Mutations in a minibinder against a bacterial NAD-dependent protein deacylase

Target, NAD-dependent protein deacylase: MDSATVAIGERLKRARSVVVLTGAGVSAESGIPTFRGPEGLWQQYKPEDLATPEAFQRDPTLVWQWYDWRRQKIAQASPNPAHHALVQIERIVPEFTLVTQNIDGLHGLAGSQRLIELHGCIWRVRCQAERTVRENREVPLPIIPPRCGCGSLLRPDVVWFGEPLSVETQVQAFATVESADVFLTVGTSALVQPAASLPILARERGAFVVEINPTSTPITPFVDSYLQGQAGILLPQVLSILTMG

Starting binder: RSPYYEYFEEALEKLGELVLERARTRGRSLERAKKFLSRYYLEEYRDEDGRTHYRLKYGDIVMIDFVAN

The predicted pose of the binder on its target:
């Protein structure tokens, strides 16, 4: 077992507060397609063509057809060993928070409890008039575009390009990072704010910062330890150290 | 003044309330918490395409970057 993996596990044993950030790399290990997927229908679109408020206003049916396709793909996926390892780490450490860029709901399905979904969740819908949020797991959606009982359009309760995070989400993420003793960033390209800055903020506040990713990223020079590889392999190894007597 | 400033001011006020409460309840230094909060600030700048950016920063770290217009 790598000496770095042992050192990280020993740090987690002593940590009072642990924060973990996950991104698309963790979802990819569960087989969830990218924005476009390998299928021809959606390959012609860039994320900016669909995941913006302007795109939704222009063609809400098209945007909802895309989300309906994504919902169907995600419904076929299952949590992977990285998701499960994070659930077990949460149960062991005194204070644990999981912050995710992912909207697929797989952390919640795996059993993560203290979870911040930075960009929302594909399984929730929001009424544009009433601003109420409800869970919807219908696959496929029976009516596209779906409407609220009040008659207004529903939208996915996700954060699009050009939209701010909710105040509550923002505050919870920054406050959690302030007090972290160990910060893990897992499966993220470090390109999208605020998630890209959270590991750097954690380090500035004195946390021991670990990156787990198959390739280096722009934040790799700033972390205390970098484990190169798949989260579904490396996180169970870290967990095994945590459980050793 | 942009509505993004109001969003950020609300976020910073609520962040302050939460961070200070966590410091008290967890037995952590109030002075450390206040120092953390004092390093956040709002920044406005115009990029080379003429678009205005509203940024929430912590020291030199850009936490959030809204692009207007």
């Amino acid at each position: 077992m790598d000496s770095a993996t042992v050192a990280i596990g020993e740090r987690l044993k002593r940590a009072r507060s642990v924060v973990v950030l996950t991104g698309a790399g963790v979802s990819a290990e569960s087989g969830i397609p990218t924005f476009r997927g390998p299928e021809g229908l959606w390959q012609q679109y860039k994320p900016e063509d669909l995941a913006t408020p302007e795109a939704f206003q222009r063609d809400p049916t098209l945007v909802w057809q895309w989300y309906d396709w994504r919902r169907q793909k995600i419904a076929q996926a299952s949590p992977n060993p990285a998701h499960h390892a994070l659930v077990q780490i949460e149960r062991i450490v005194p204070e644990f928070t999981l912050v995710t860029q992912n909207i697929d709901g797989l952390h919640g399905l795996a059993g993560s409890q203290r979870l911040i979904e930075l960009h929302g969740c594909i399984w929730r819908v929001r009424c544009q008039a009433e601003r109420t949020v409800r869970e919807n797991r219908e696959v496929p959606l029976p009516i596209i575009p779906p409407r609220c009982g009040c008659g207004s359009l529903l939208r996915p309760d996700v954060v699009w390009f050009g939209e701010p995070l909710s105040v509550e989400t923002q505050v919870q993420a920054f406050a959690t990072v302030e007090s972290a003793d160990v910060f893990l960033t897992v499966g993220t390209s470090a390109l999208v704010q605020p998630a890209a800055s959270l590991p750097i903020l954690a380090r500035e506040r004195g946390a021991f910062v670990v990156e787990i990713n198959p390739t280096s990223t722009p934040i790799t020079p700033f972390v205390d330890s970098y484990l190169q590889g798949q989260a579904g392999i490396l996180l169970p190894q870290v967990l095994s150290i945590l459980t050793m007597g | 003044r942009s509505p993004y400033y109001e969003y950020f001011e609300e976020a910073l006020e609520k962040l302050g309330e939460l961070v200070l409460e966590r410091a008290r309840t967890r037995g952590r230094s109030l002075e450390r918490a206040k120092k953390f909060l004092s390093r956040y600030y709002l920044e406005e700048y115009r990029d080379e395409d003429g678009r205005t950016h509203y940024r929430l920063k912590y020291g030199d770290i850009v936490m959030i970057d809204f692009v207007a217009n």

All structures and binding outcomes here are computational predictions, and none has been measured.

Trial 1. Q: Binder K35, in helix 2, has no steady contact with the target. Does K35D sacrifice predicted binding strength? A: Yes, a great deal, and no reliable bound pose emerges. The mutation reverses a charge, but the contacts do not explain the loss. The starting binder remains the working design.

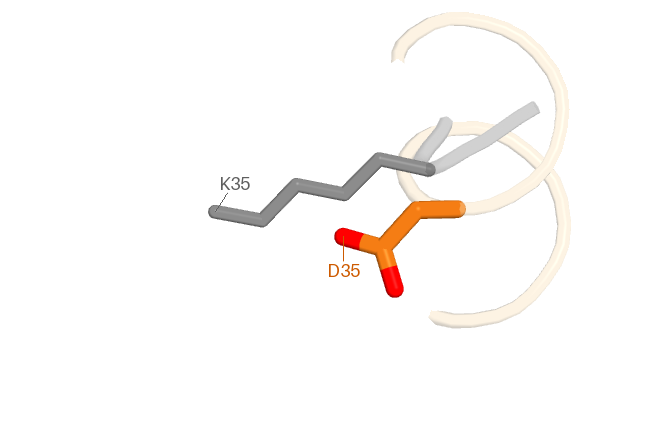
K35D laid onto the earlier pose, with the old side chain gray and the new one orange; target residues, blue in close-ups, are too distant to draw. Here and below, any dashes link polar atoms that lie close in one sampled model; the text counts only contacts that most of the models share.

Trial 2. Q: Binder L18, in helix 1, packs against target V171, Q172 and A175. Binder R28, in a loop, lies near target R16 and hydrogen-bonds to the backbone of target S179. Is L18R+R28L predicted to be a weaker binder? A: Yes, far weaker, with no dependable pose. Placing a charge on a largely nonpolar patch and removing the loop's hydrogen-bonding side chain could each contribute.

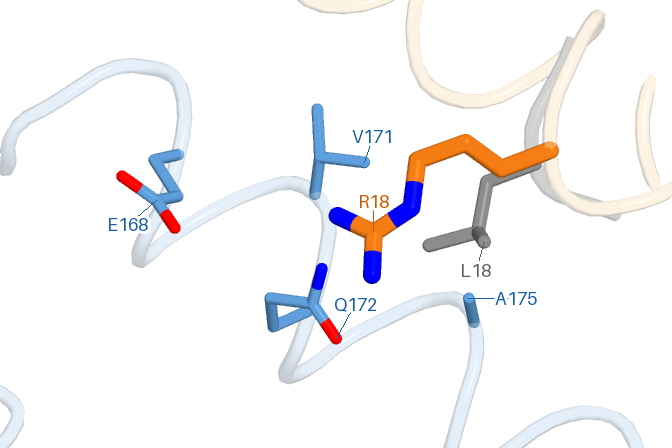
L18R laid onto the earlier pose, with target E168, V171, Q172 and A175.

Trial 3. Q: Binder E10, in helix 1, rests on target V167, and binder R28 on target S179. Does E10A+R28P weaken or strengthen the modelled association? A: It weakens it greatly, leaving the binder's placement uncertain. Proline may distort the loop, though its effect cannot be separated from the alanine's.

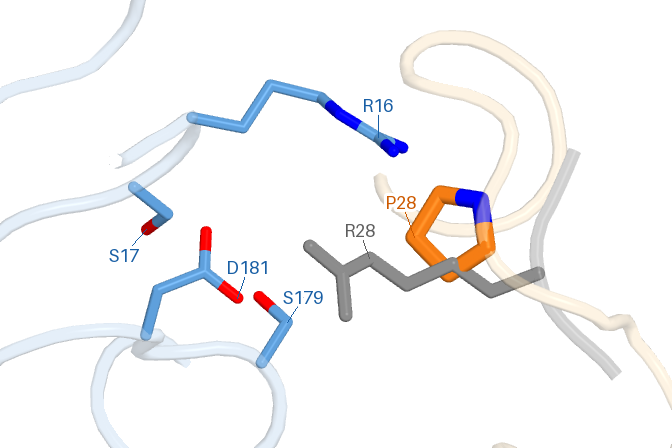
R28P with target R16, S17, S179 and D181.

Trial 4. Q: Binder F8, in helix 1, makes no consistent target contact. Is F8L predicted to improve on the working design? A: Yes, by a wide margin, and it is carried forward. L8 has no steady contact either. Elsewhere, binder R26 gains a backbone hydrogen bond to target R16, and binder R28 packs against R16 but loses its bond to target S179. Binder R22 loses a salt bridge to target E95. Leucine may help indirectly, by changing how helix 1 sits.

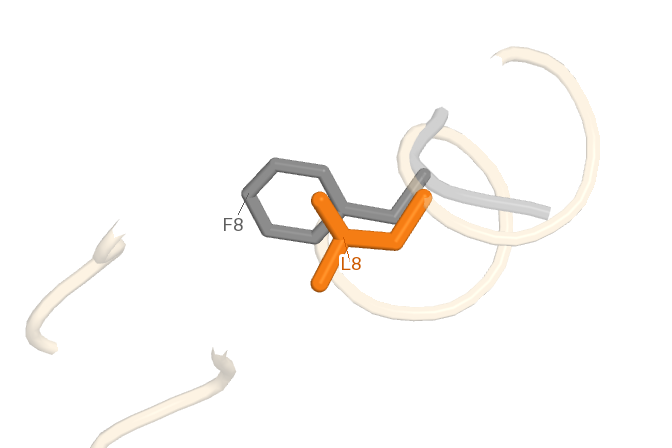
F8L, with no target residue near enough to draw.

Trial 5. Q: Binder E10 touches target V167 and sits near the like-charged E168. Does E10I sacrifice computed binding strength? A: No, strength is roughly preserved. I10 only grazes V167, so lost packing may offset any relief from repulsion. The working design keeps E10.

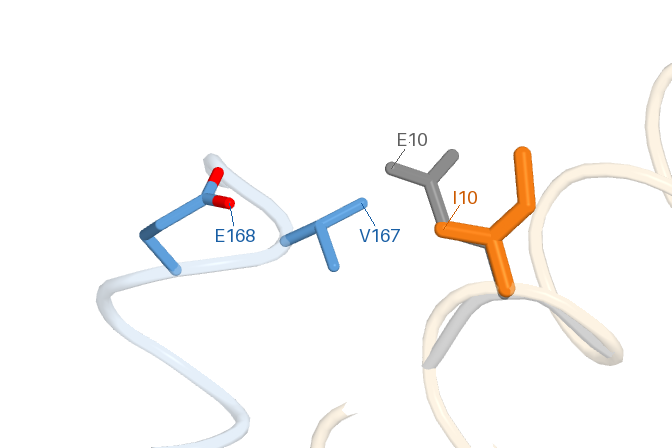
E10I with target V167 and E168.

Trial 6. Q: Binder I64, in strand 3, lies against target Q170 and F174. Is I64T expected to make a weaker binder? A: Not weaker, just about equivalent. T64 hydrogen-bonds to Q170, which may compensate for the lost nonpolar contact. I64 stays.

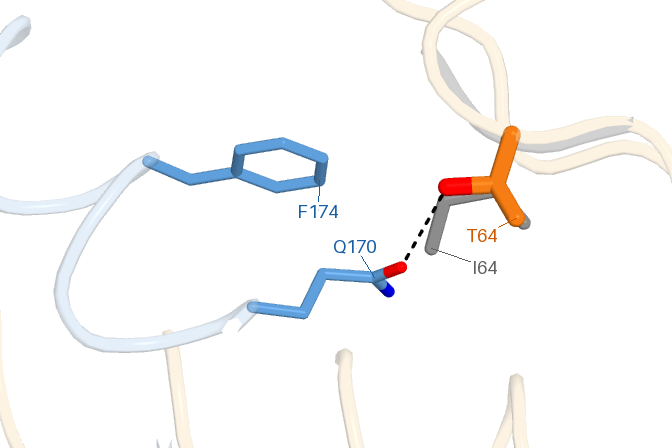
I64T with target Q170 and F174.

Trial 7. Q: Binder L15, in helix 1, nestles among target V171, F174 and A175. Binder V62, in strand 3, makes a backbone hydrogen bond to target S197. Does L15I+V62Y weaken or strengthen the predicted association? A: It weakens it sharply, and no convincing complex forms. Isoleucine branches closer to the backbone and may fit poorly, or tyrosine may be too bulky; neither is tested alone.

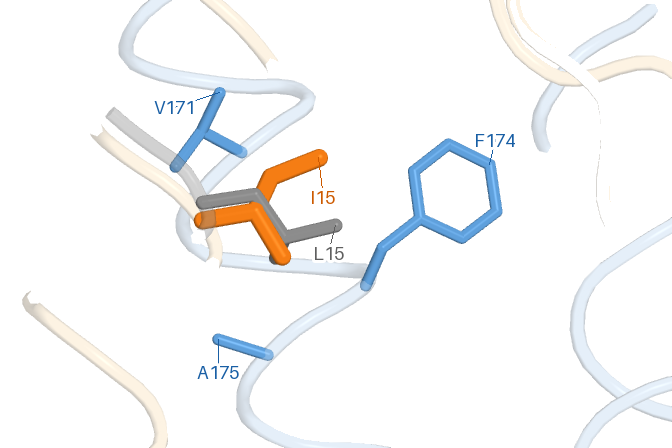
L15I with target V171, F174 and A175.

Trial 8. Q: Binder Y58, in strand 2, contacts target L201 and E204 and hydrogen-bonds to R205. Is Y58M a predicted improvement? A: No, a large step backward. M58 still reaches L201 and E204, but the bond to R205 is gone, while binder R28 gains one to target S179. Tyrosine's rigid ring, its hydroxyl or both probably matter.

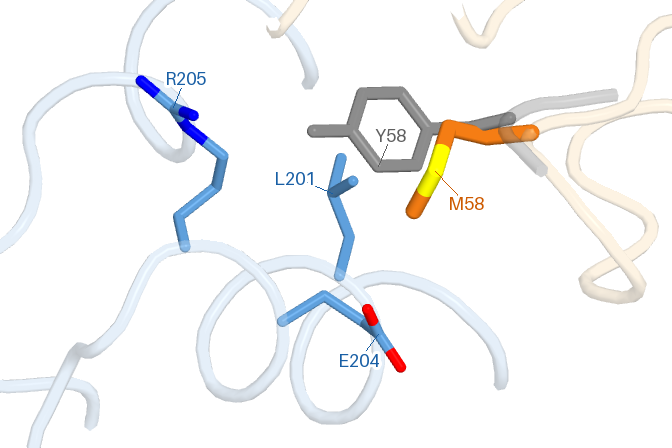
Y58M with target L201, E204 and R205.

Trial 9. Q: Binder A33, in helix 2, brushes target E178. Binder M63, in strand 3, packs against target F174, S197 and L201. Does A33R+M63L sacrifice modelled binding strength? A: Yes, strength is sacrificed. R33 forms a salt bridge with E178 but approaches the target's positive R205. L63 loses the S197 contact, and binder R26 and R28 lose their hold on target R16. Repulsion or poorer packing may outweigh the new bridge.

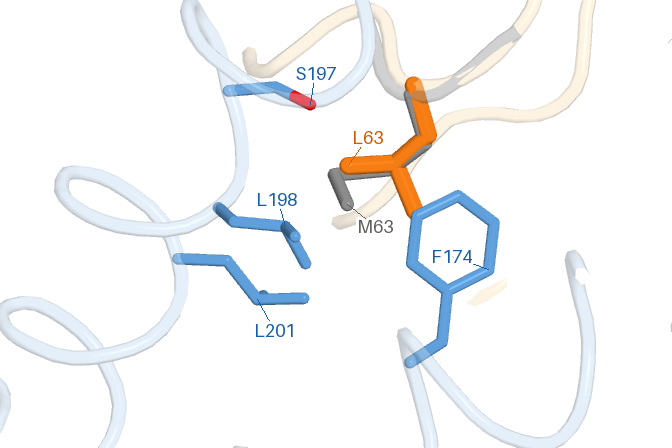
M63L with target F174, S197, L198 and L201.

Trial 10. Q: Binder A11, in helix 1, scarcely reaches target V167 and V171. Binder Y40, in strand 1, only skims target F174 and L201. Is A11V+Y40W predicted to bind more weakly? A: No, more strongly, and both mutations join the working design. V11 packs against target V167, Q170, V171 and F174, and W40 against F174 and L201. Larger nonpolar side chains seem to fill space around F174, though neither can take sole credit.

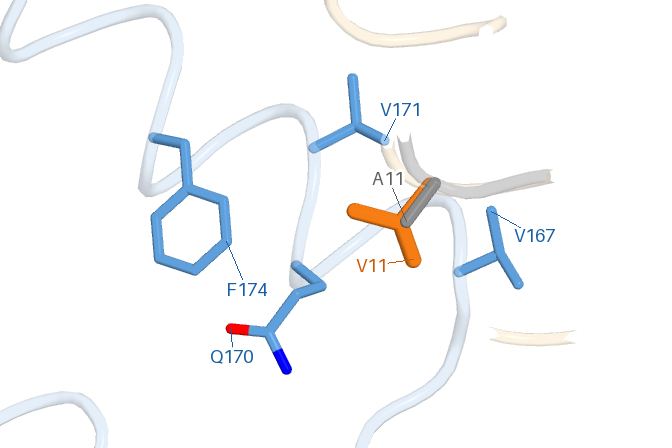
A11V with target V167, Q170, V171 and F174.

Trial 11. Q: Binder R26, in helix 1, and R28 both form salt bridges with target E95 and contact target R16; R28 also touches target S179. Does R26K+R28W weaken or strengthen the computed association? A: It weakens it severely. Both bridges vanish, K26 remains near the target's positive R114, and W28 makes only glancing contact with target A175. Losing this polar network is a plausible cause.

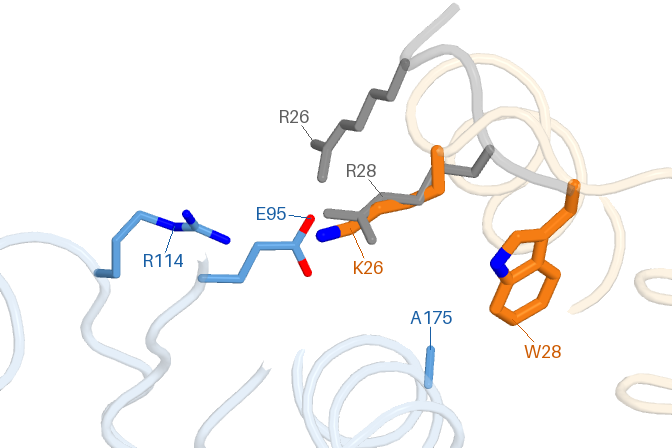
R26K+R28W, with the old binder laid onto the new pose, and target E95, R114 and A175.

Trial 12. Q: Binder W40 rests on target F174 and L201. Is W40F predicted to improve on the working design? A: No, it is roughly equal, so W40 stays. The smaller ring hardly reaches either residue, and binder Y7 and Y58 lose hydrogen bonds. New contacts from binder F36 to target L201 and binder R32 to target R205 may compensate.

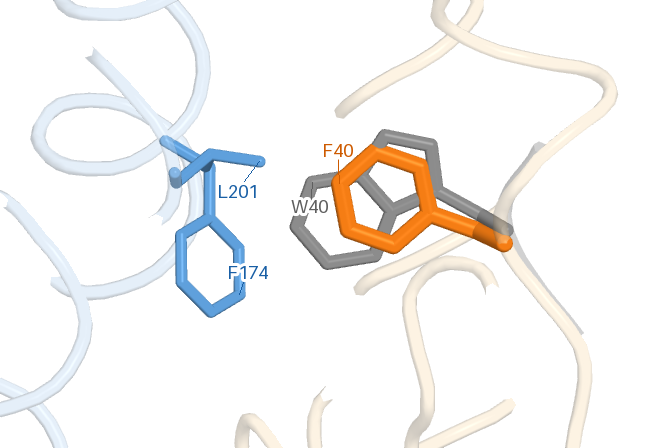
W40F with target F174 and L201.

Trial 13. Q: Binder L42, in strand 1, has no lasting target contact. Does L42I sacrifice expected binding strength? A: No, strength is about the same. I42 also stays off the interface, which may explain the tolerance, although binder L56 now touches target F174. L42 is retained.

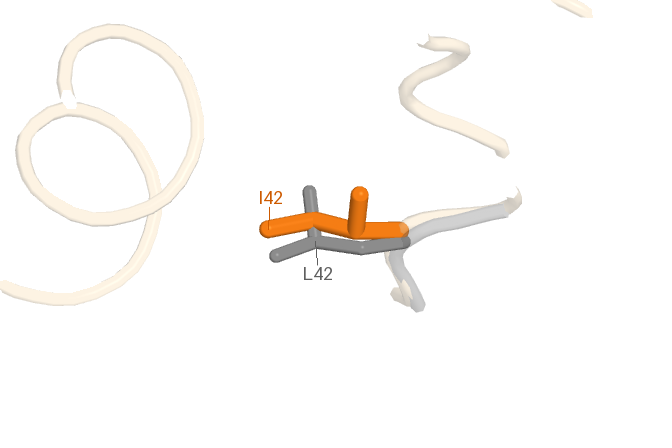
L42I, with no target residue near enough to draw.

Trial 14. Q: Binder R28 engages target R16, E95 and S179, while binder Y58 engages target L201, E204 and R205. Is R28P+Y58M predicted to be a weaker binder? A: Yes, weaker. P28 holds no steady contact, and M58 keeps L201 and E204 but loses R205. Y58M hurt an earlier working design by itself, so it probably contributes; proline's share is unclear.

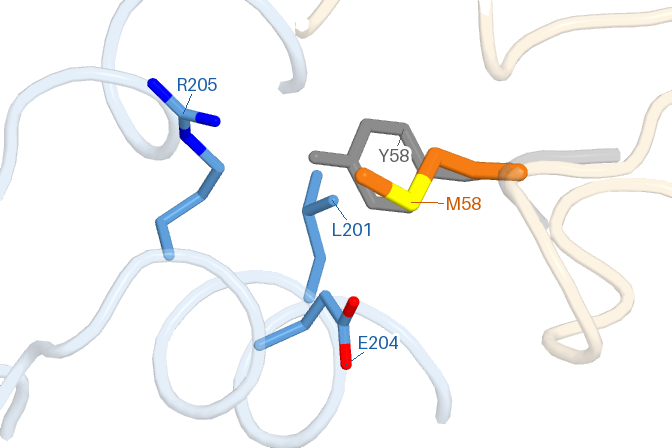
Y58M with target L201, E204 and R205.

Trial 15. Q: Binder M63 contacts target F174, S197 and L201, and binder I64 contacts target Q170 and F174. Does M63A+I64Q weaken or strengthen the modelled association? A: It weakens it. A63 reaches only F174, Q64 trades packing for a hydrogen bond to Q170, and binder Y58 and V62 lose their hydrogen bonds. Since I64T made a similar trade harmlessly, shortening M63 is the likelier cause, though it is not isolated.

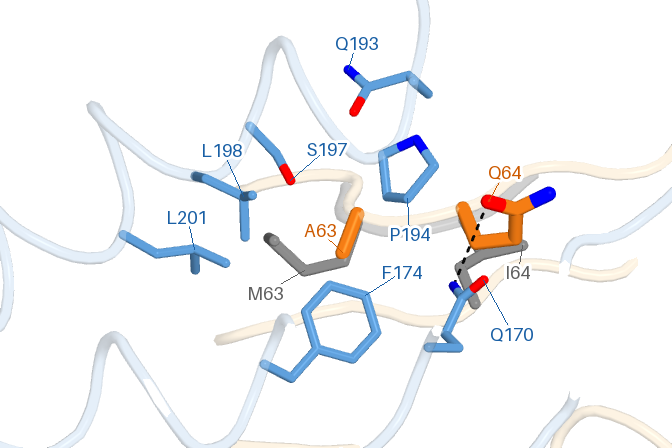
M63A+I64Q with target Q170, F174, Q193, P194, S197, L198 and L201.

The best design overall is F8L+A11V+Y40W, predicted to bind far better than the start, with a confidently modelled interface.

Final binder: RSPYYEYLEEVLEKLGELVLERARTRGRSLERAKKFLSRWYLEEYRDEDGRTHYRLKYGDIVMIDFVAN

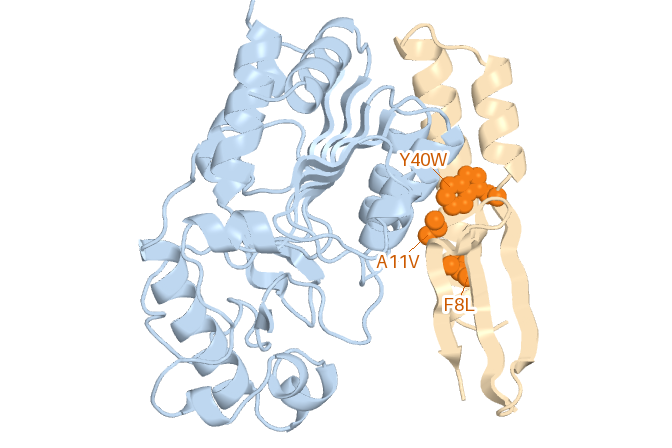
The final complex, with the target pale blue, the binder pale orange and side chains that differ from the start as orange spheres.

Against this target, the predictions favor nonpolar side chains covering the helical surface formed by V167, V171, F174, A175 and L201. Binder V11, L15, L18, W40, M63 and I64 supply much of that cover, with the long methionine apparently preferred at 63. Leucine is favored over phenylalanine at binder position 8, seemingly for indirect reasons. Individually, I10, F40, I42 and T64 are tolerated in the binder without gain.

Around that surface, the predictions favor binder arginines at 26 and 28 facing target E95, and tyrosine at 58 beside target L201, E204 and R205. Binder Y7 also hydrogen-bonds to target L165 and Q170, and binder R32 and R39 form salt bridges with target E178 and E204 respectively, though these positions are never varied. The clearest mutations to avoid are K35D and Y58M. With less certainty, because they come from paired mutations, the predictions also discourage a charge at 18, replacing R28, shortening M63, and the combination L15I+V62Y.